Designing a nanobody against an Aeromonas LSM domain protein

An arginine stands out on the strands of this target, an LSM domain-containing protein from Aeromonas. Its long, positively charged side chain shares a surface with oily neighbors, including a methionine, a phenylalanine and several isoleucines.

The target sequence is: MASEHEIRSMIGKRVMLEKKSGAKFFGTLLSFQKERNRVTLGNLTIINKSGGITSTTEKRYFNADSKITPEIA

The binder is a nanobody, and its starting sequence is: QVQLQESGGGLVQAGGSLRLSCVASGRSISDDVVVWFRQAPGKERKFVAAIYRTNTDYAESVKGRFTISRDNAKNTVHLQMNSLKPEDTAVYYCHSMGPRIFRSYWGKGTQVTVSS

Backbone model:
Amino acid sequence: MASEHEIRSMIGKRVMLEKKSGAKFFGTLLSFQKERNRVTLGNLTIINKSGGITSTTEKRYFNADSKITPEIA
Amino acid sequence: QVQLQESGGGLVQAGGSLRLSCVASGRSISDDVVVWFRQAPGKERKFVAAIYRTNTDYAESVKGRFTISRDNAKNTVHLQMNSLKPEDTAVYYCHSMGPRIFRSYWGKGTQVTVSS
């Protein structure tokens, strides 16, 4: 899993967060709360496990142990 | 190299229609999430519509008026915009991103201007 340093280096950047279900969340990493093992993403495009797509501006919280990767240029 | 090129913008009167195209070169976008965004002067870029395979989603402000579609044989995504309103005036950007490896590309944008 990403270290605290790696997660903090991605704050303000676009990331892909993948849940164990296979659902993918493309969003801006807004914050990291180490005490709660929590990251906050916003401006999300979501592919659910069935392939359905949804976009939202609402912030969502995720477990910081999730697979988080930065956007590659 | 990968490039996305938008086309189909222009000046149109309210109530009119435009059809935008986003043509990709350098990679296939058939398995990408392709999203249209728009940005009005002095405003943040906003989501308009998205397509992934055959699944679509739309911003509430454009539902029933805009239709996103893809033509994989031409490596192209379209945005059909009907019943245009002055508030639809913006630069429209095409964005393509790979769902397995998060690599994404932006077009340079196409201007849509809707006059009353």

Residues are numbered sequentially along each chain, not by an antibody scheme. At the start, the binder's CDR3 loop lies against target Arg14, Met16 and Phe26 and reaches Glu71 and Ile72 near the target's tail. CDR1 touches target Ile47, while CDR2 covers the stretch around target Ile53. Each design changes the working design, meaning the best so far. All structures and binding effects here come from computation, and none has been measured in a laboratory.

Problem: What happens on mutating CDR3 arginine 103 to histidine?

Solution: The predicted effect is neutral, and the starting design stays. Both side chains rest against target Ile72. Nearby, binder Phe102 gains contact with target Thr69 and Pro70 but loses its backbone hydrogen bond to Ile72, so gains and losses may roughly cancel.

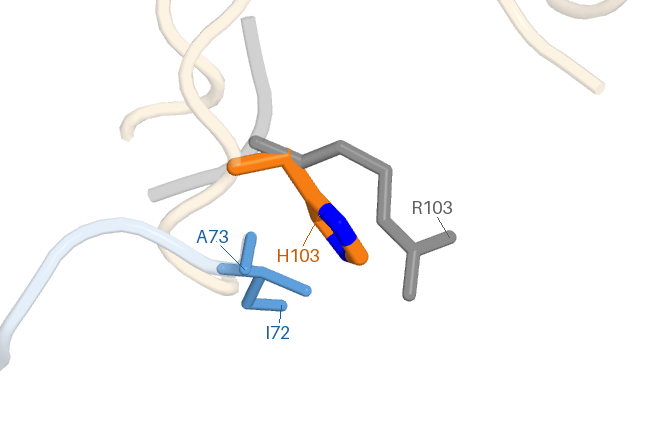
Arginine 103 to histidine, with the old side chain in gray, the new one in orange, and target Ile72 and Ala73 in blue. The close-ups each come from a single predicted structure, whose polar contacts are dashed; only those that persist from model to model count as bonds in the text.

Problem: How does changing CDR3 serine 104 to glutamate fare?

Solution: It gives a better predicted binder, which becomes the working design. Serine hydrogen bonds to target Glu71. Glutamate bonds to that residue through its backbone and adds a salt bridge to target Arg14. The new charge pair probably outweighs the cost of approaching the similarly negative Glu71.

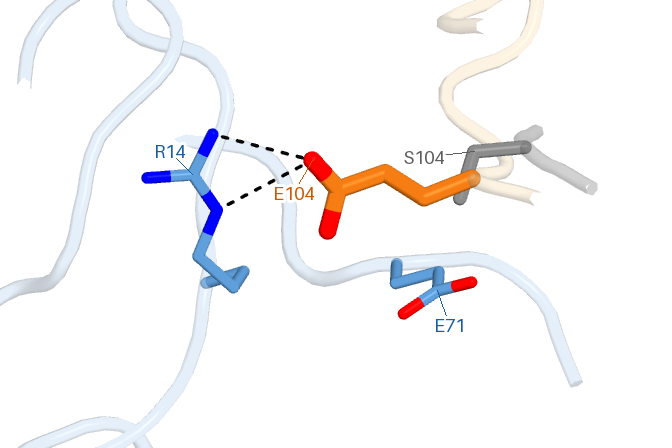
Serine 104 to glutamate, beside target Arg14 and Glu71.

Problem: What does mutating CDR3 phenylalanine 102 to tyrosine do?

Solution: The calculation favors it, and the mutation is carried forward. The ring keeps its place among target Arg14, Val15, Met16, Phe26, Pro70 and Glu71, and now reaches Thr69. Tyrosine also hydrogen bonds to the backbone of target Val15, suggesting that its hydroxyl finds a partner without sacrificing the ring's packing.

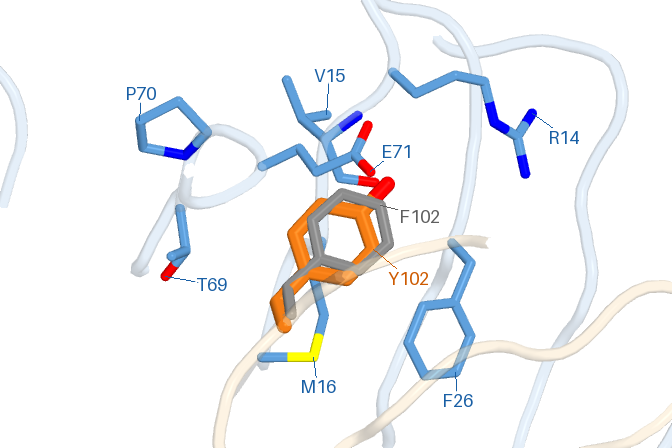
Phenylalanine 102 to tyrosine, among target Arg14, Val15, Met16, Phe26 and Thr69.

Problem: What follows from changing CDR3 proline 99 to valine?

Solution: The prediction is essentially unchanged, so proline stays. Either residue leans on target Lys24, which suggests that this contact does not need proline's rigid ring.

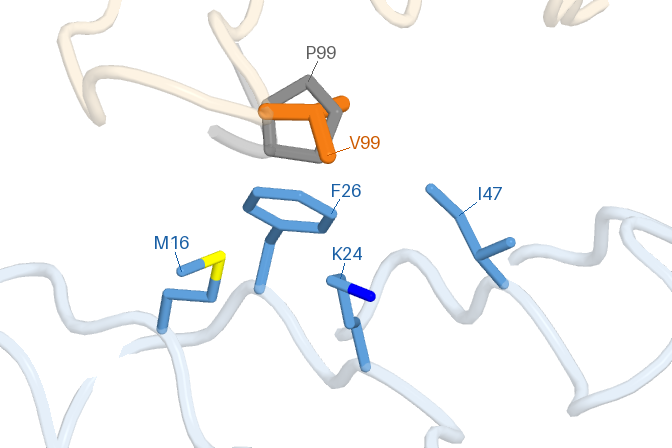
Proline 99 to valine, near target Met16, Lys24, Phe26 and Ile47.

Problem: How does the design respond to mutating CDR3 arginine 103 to leucine?

Solution: The predicted effect is strongly negative. Leucine still touches target Ile72, and binder Pro99 merely trades packing for a backbone hydrogen bond at target Lys24. These contacts do not explain so large a drop.

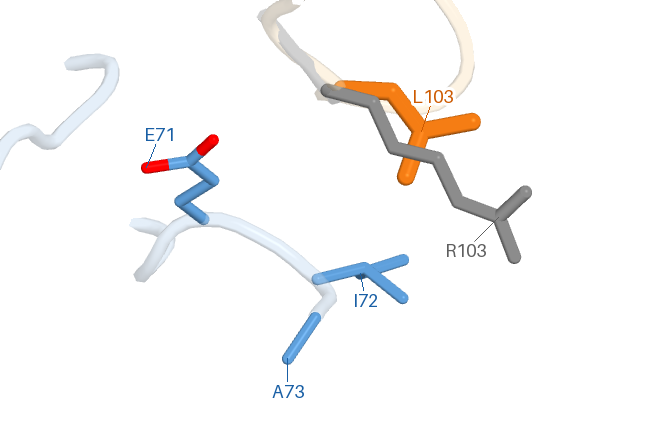
Arginine 103 to leucine, next to target Glu71, Ile72 and Ala73.

Problem: What about CDR3 tyrosine 102 to asparagine?

Solution: This is a far poorer predicted binder. Tyrosine spans the target from Arg14 and Phe26 to Glu71, whereas the asparagine variant cannot be placed reliably. A short polar amide probably cannot fill the space that the ring occupies.

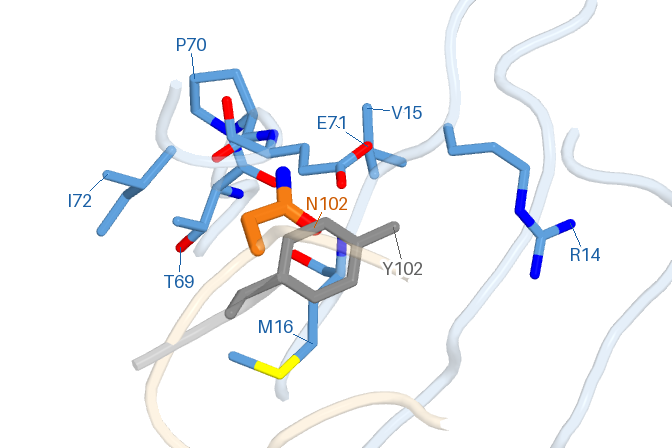
Tyrosine 102 to asparagine, overlaid on the earlier pose with target Arg14, Val15, Met16 and Glu71.

Problem: In CDR1, what comes of changing valine 33 to glutamate?

Solution: It is heavily disfavored by the calculation. Valine makes a hydrophobic contact with target Ile47, and with glutamate no dependable complex emerges. The likely cost is putting a charge against an oily surface.

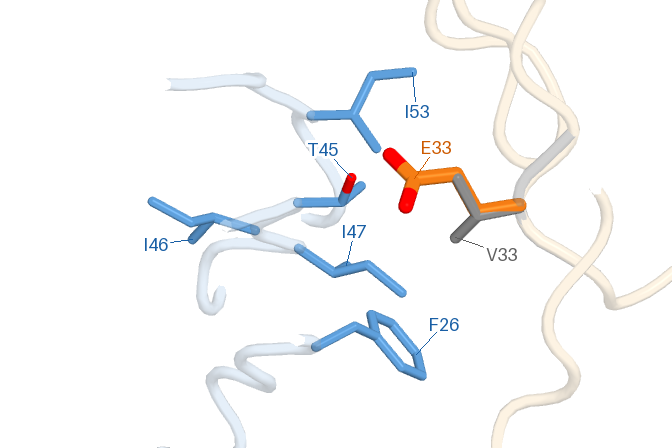
Valine 33 to glutamate, overlaid on the earlier pose with target Phe26, Thr45, Ile47 and Ile53.

Problem: What is the effect of mutating CDR3 glutamate 104 to tyrosine?

Solution: The predicted effect is sharply negative, and the binding geometry becomes uncertain. Neutral tyrosine cannot reproduce glutamate's salt bridge to target Arg14. Serine holds a pose without that bridge, however, so the ring's bulk probably contributes too.

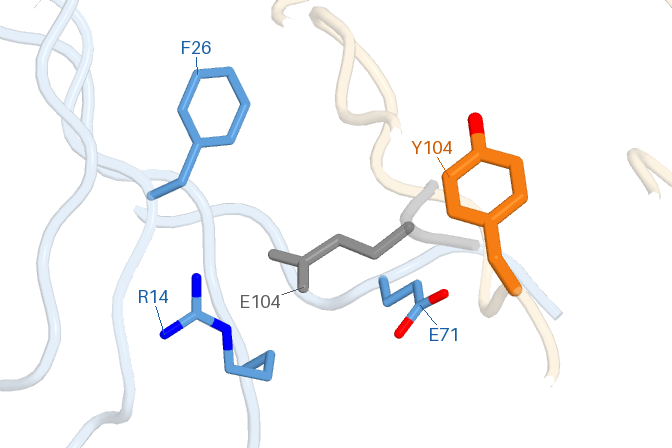
Glutamate 104 to tyrosine, overlaid on the earlier pose with target Arg14, Phe26 and Glu71.

Problem: In CDR2, how does aspartate 57 to glycine fare?

Solution: The result is a poorer predicted binder. Aspartate lies against target Ile53, which glycine only grazes, and binder Asn55 loses contact with target Gly52. Removing the side chain may both shrink the interface and loosen the loop.

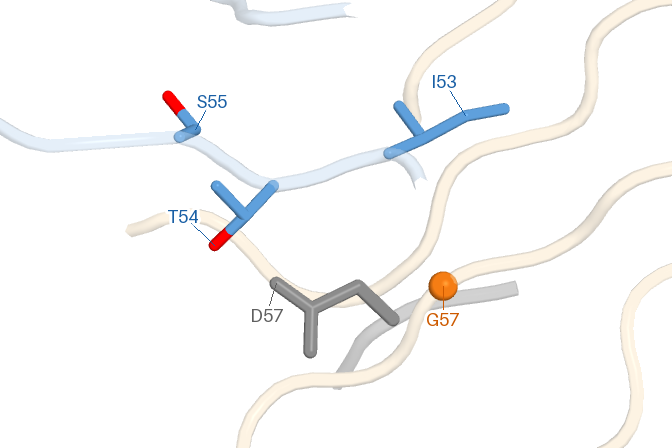
Aspartate 57 to glycine, beside target Ile53, Thr54 and Ser55.

Problem: What happens on changing CDR3 tyrosine 102 to histidine?

Solution: The calculation strongly disfavors it. No trustworthy arrangement replaces tyrosine's broad contact around target Val15, Met16 and Phe26. Histidine is aromatic but smaller and more polar, so the site appears to want the larger, oilier ring that phenylalanine and tyrosine share.

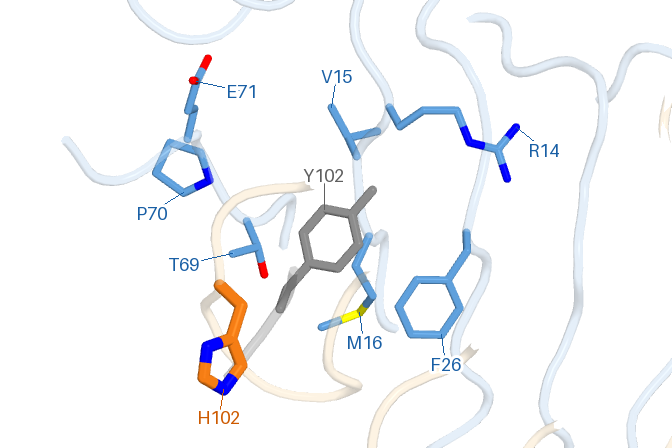
Tyrosine 102 to histidine, among target Arg14, Val15, Met16 and Phe26.

Problem: What does mutating CDR3 methionine 97 to tyrosine do?

Solution: It makes a much poorer predicted binder. Methionine nestles against target Phe26 and Thr45, while the tyrosine variant has no convincing placement. A rigid ring may not fit where a flexible chain can bend into place.

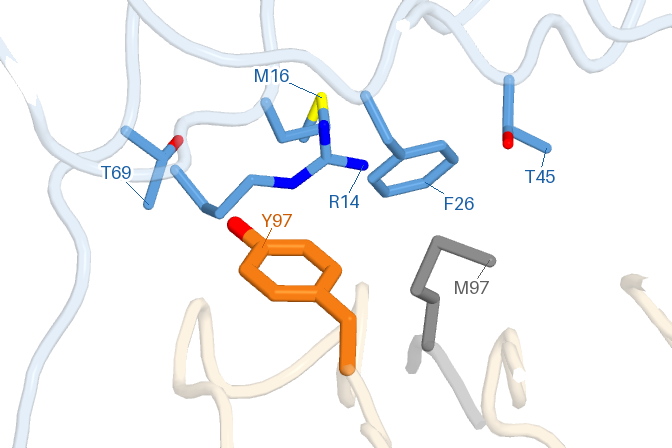
Methionine 97 to tyrosine, near target Arg14, Met16, Phe26 and Thr45.

Problem: And CDR3 isoleucine 101 to leucine?

Solution: The predicted effect is large and negative. Leucine meets target Ile72 more fully than isoleucine does, but binder Arg103 loses its contact there, and binder Tyr102 loses its hydrogen bond to target Val15. Moving a side-chain branch may be enough to unsettle the neighboring residues.

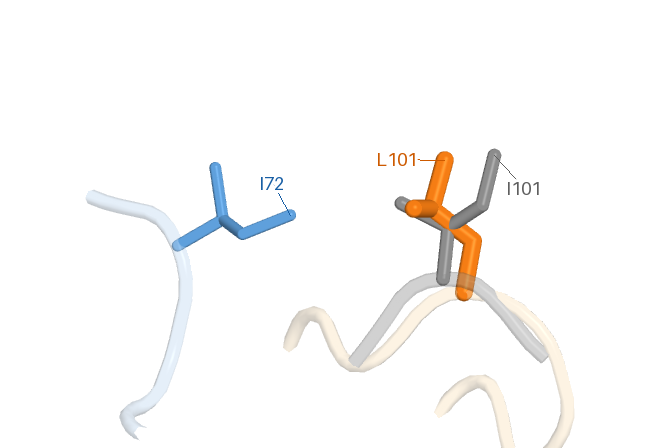
Isoleucine 101 to leucine, beside target Ile72.

Problem: What follows from changing CDR3 methionine 97 to aspartate?

Solution: This design is strongly disfavored by the calculation, which leaves its position on the target unresolved. Short, charged aspartate seems a poor substitute for methionine against target Phe26 and Thr45. Together with the tyrosine result, this points to a need for flexible, hydrophobic packing.

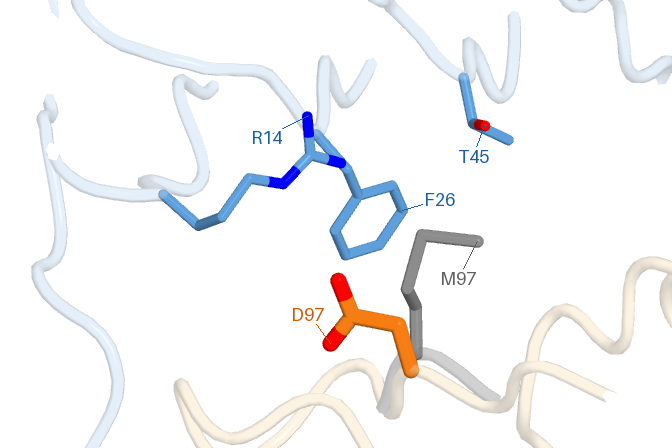
Methionine 97 to aspartate, overlaid on the earlier pose with target Arg14, Phe26 and Thr45.

Problem: How does the design respond to mutating CDR2 alanine 50 to valine?

Solution: The predicted effect is negative. Both residues touch target Ile53, but the neighbors shift: binder Asp57 moves from target Ile53 to Thr54, and binder Asn55 trades packing against target Gly51 for Ile53. The extra bulk plausibly nudges the loop into a less suitable fit.

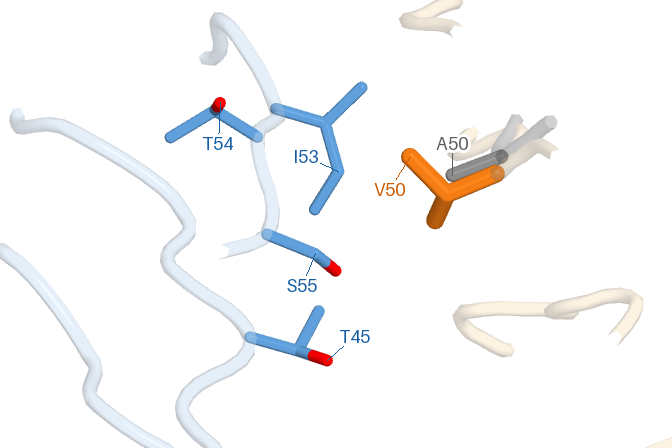
Alanine 50 to valine, near target Thr45, Ile53, Thr54 and Ser55.

Problem: What about CDR2 aspartate 57 to tyrosine?

Solution: A far poorer predicted binder results. Aspartate sits against target Ile53, but the variant's pose is too uncertain to assign contacts. The broad ring may be hard to accommodate beside this strand.

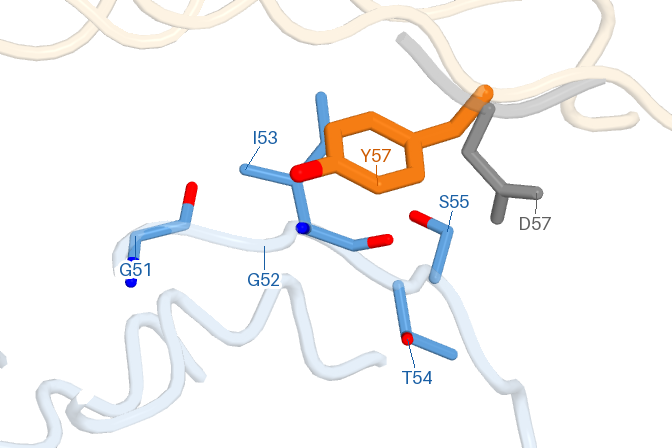
Aspartate 57 to tyrosine, overlaid on the earlier pose with target Gly51 through Ser55.

Problem: What comes of changing CDR2 aspartate 57 to arginine?

Solution: The predicted effect is positive, and this becomes the working design. Arginine keeps the contact with target Ile53 and adds a hydrogen bond to its backbone, while binder Val33 gains contact with target Thr45. No salt bridge appears, so the benefit probably comes from a slender, flexible chain that carries a hydrogen bond donor to the strand.

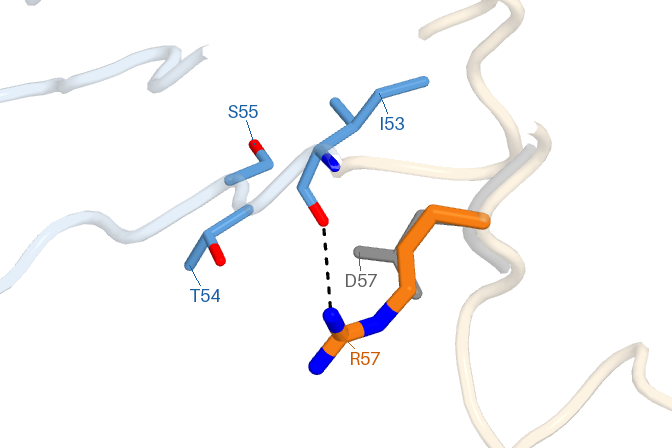
Aspartate 57 to arginine, beside target Ile53, Thr54 and Ser55.

Problem: What is the effect of mutating CDR2 alanine 50 to tyrosine?

Solution: The calculation heavily disfavors it. Alanine tucks against target Ile53, whereas tyrosine yields no credible complex. With valine already unfavorable, this suggests that there is little spare room here.

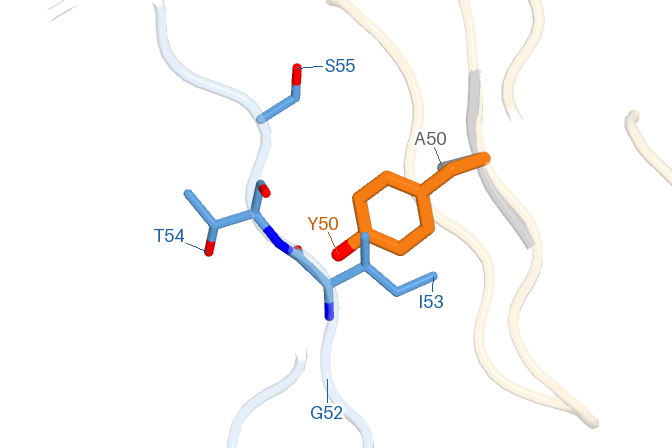
Alanine 50 to tyrosine, overlaid on the earlier pose with target Gly52 through Ser55.

The best design overall combines serine 104 to glutamate, phenylalanine 102 to tyrosine and aspartate 57 to arginine. It is a far better predicted binder than the start, and its interface is modelled with confidence.

Its sequence is: QVQLQESGGGLVQAGGSLRLSCVASGRSISDDVVVWFRQAPGKERKFVAAIYRTNTRYAESVKGRFTISRDNAKNTVHLQMNSLKPEDTAVYYCHSMGPRIYREYWGKGTQVTVSS

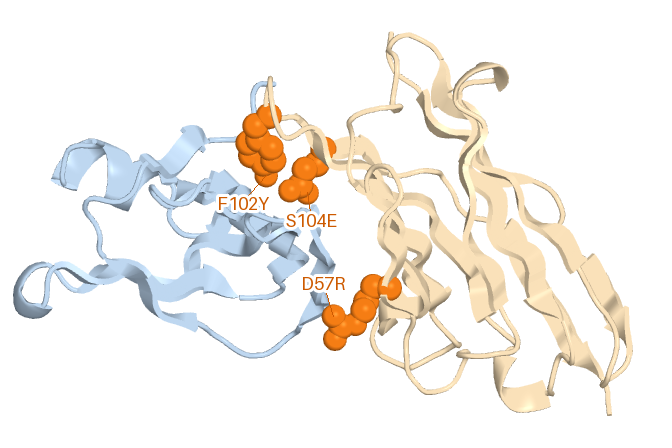
The final complex, with the target in pale blue, the binder in pale orange and the side chains that differ from the start as orange spheres.

Against this target, the predictions favor a large aromatic ring at binder position 102, packed among target Arg14, Val15, Met16 and Phe26. Tyrosine does best, although its hydrogen bond to Val15 is not evident in the final model. They also favor glutamate at binder position 104 to pair with target Arg14, and arginine at 57 to reach the backbone of target Ile53. Binder Val33, Met97 and a small Ala50 supply hydrophobic packing across target Phe26, Thr45, Ile47 and Ile53.

Binder position 99 tolerates valine, and 103 tolerates histidine in the starting design. The predictions argue against leucine at 101 or 103, smaller polar residues at 102, acidic residues at 33 or 97, glycine at 57 and extra bulk at 50. Tyrosine, favored at 102, is best avoided at 50, 57, 97 and 104.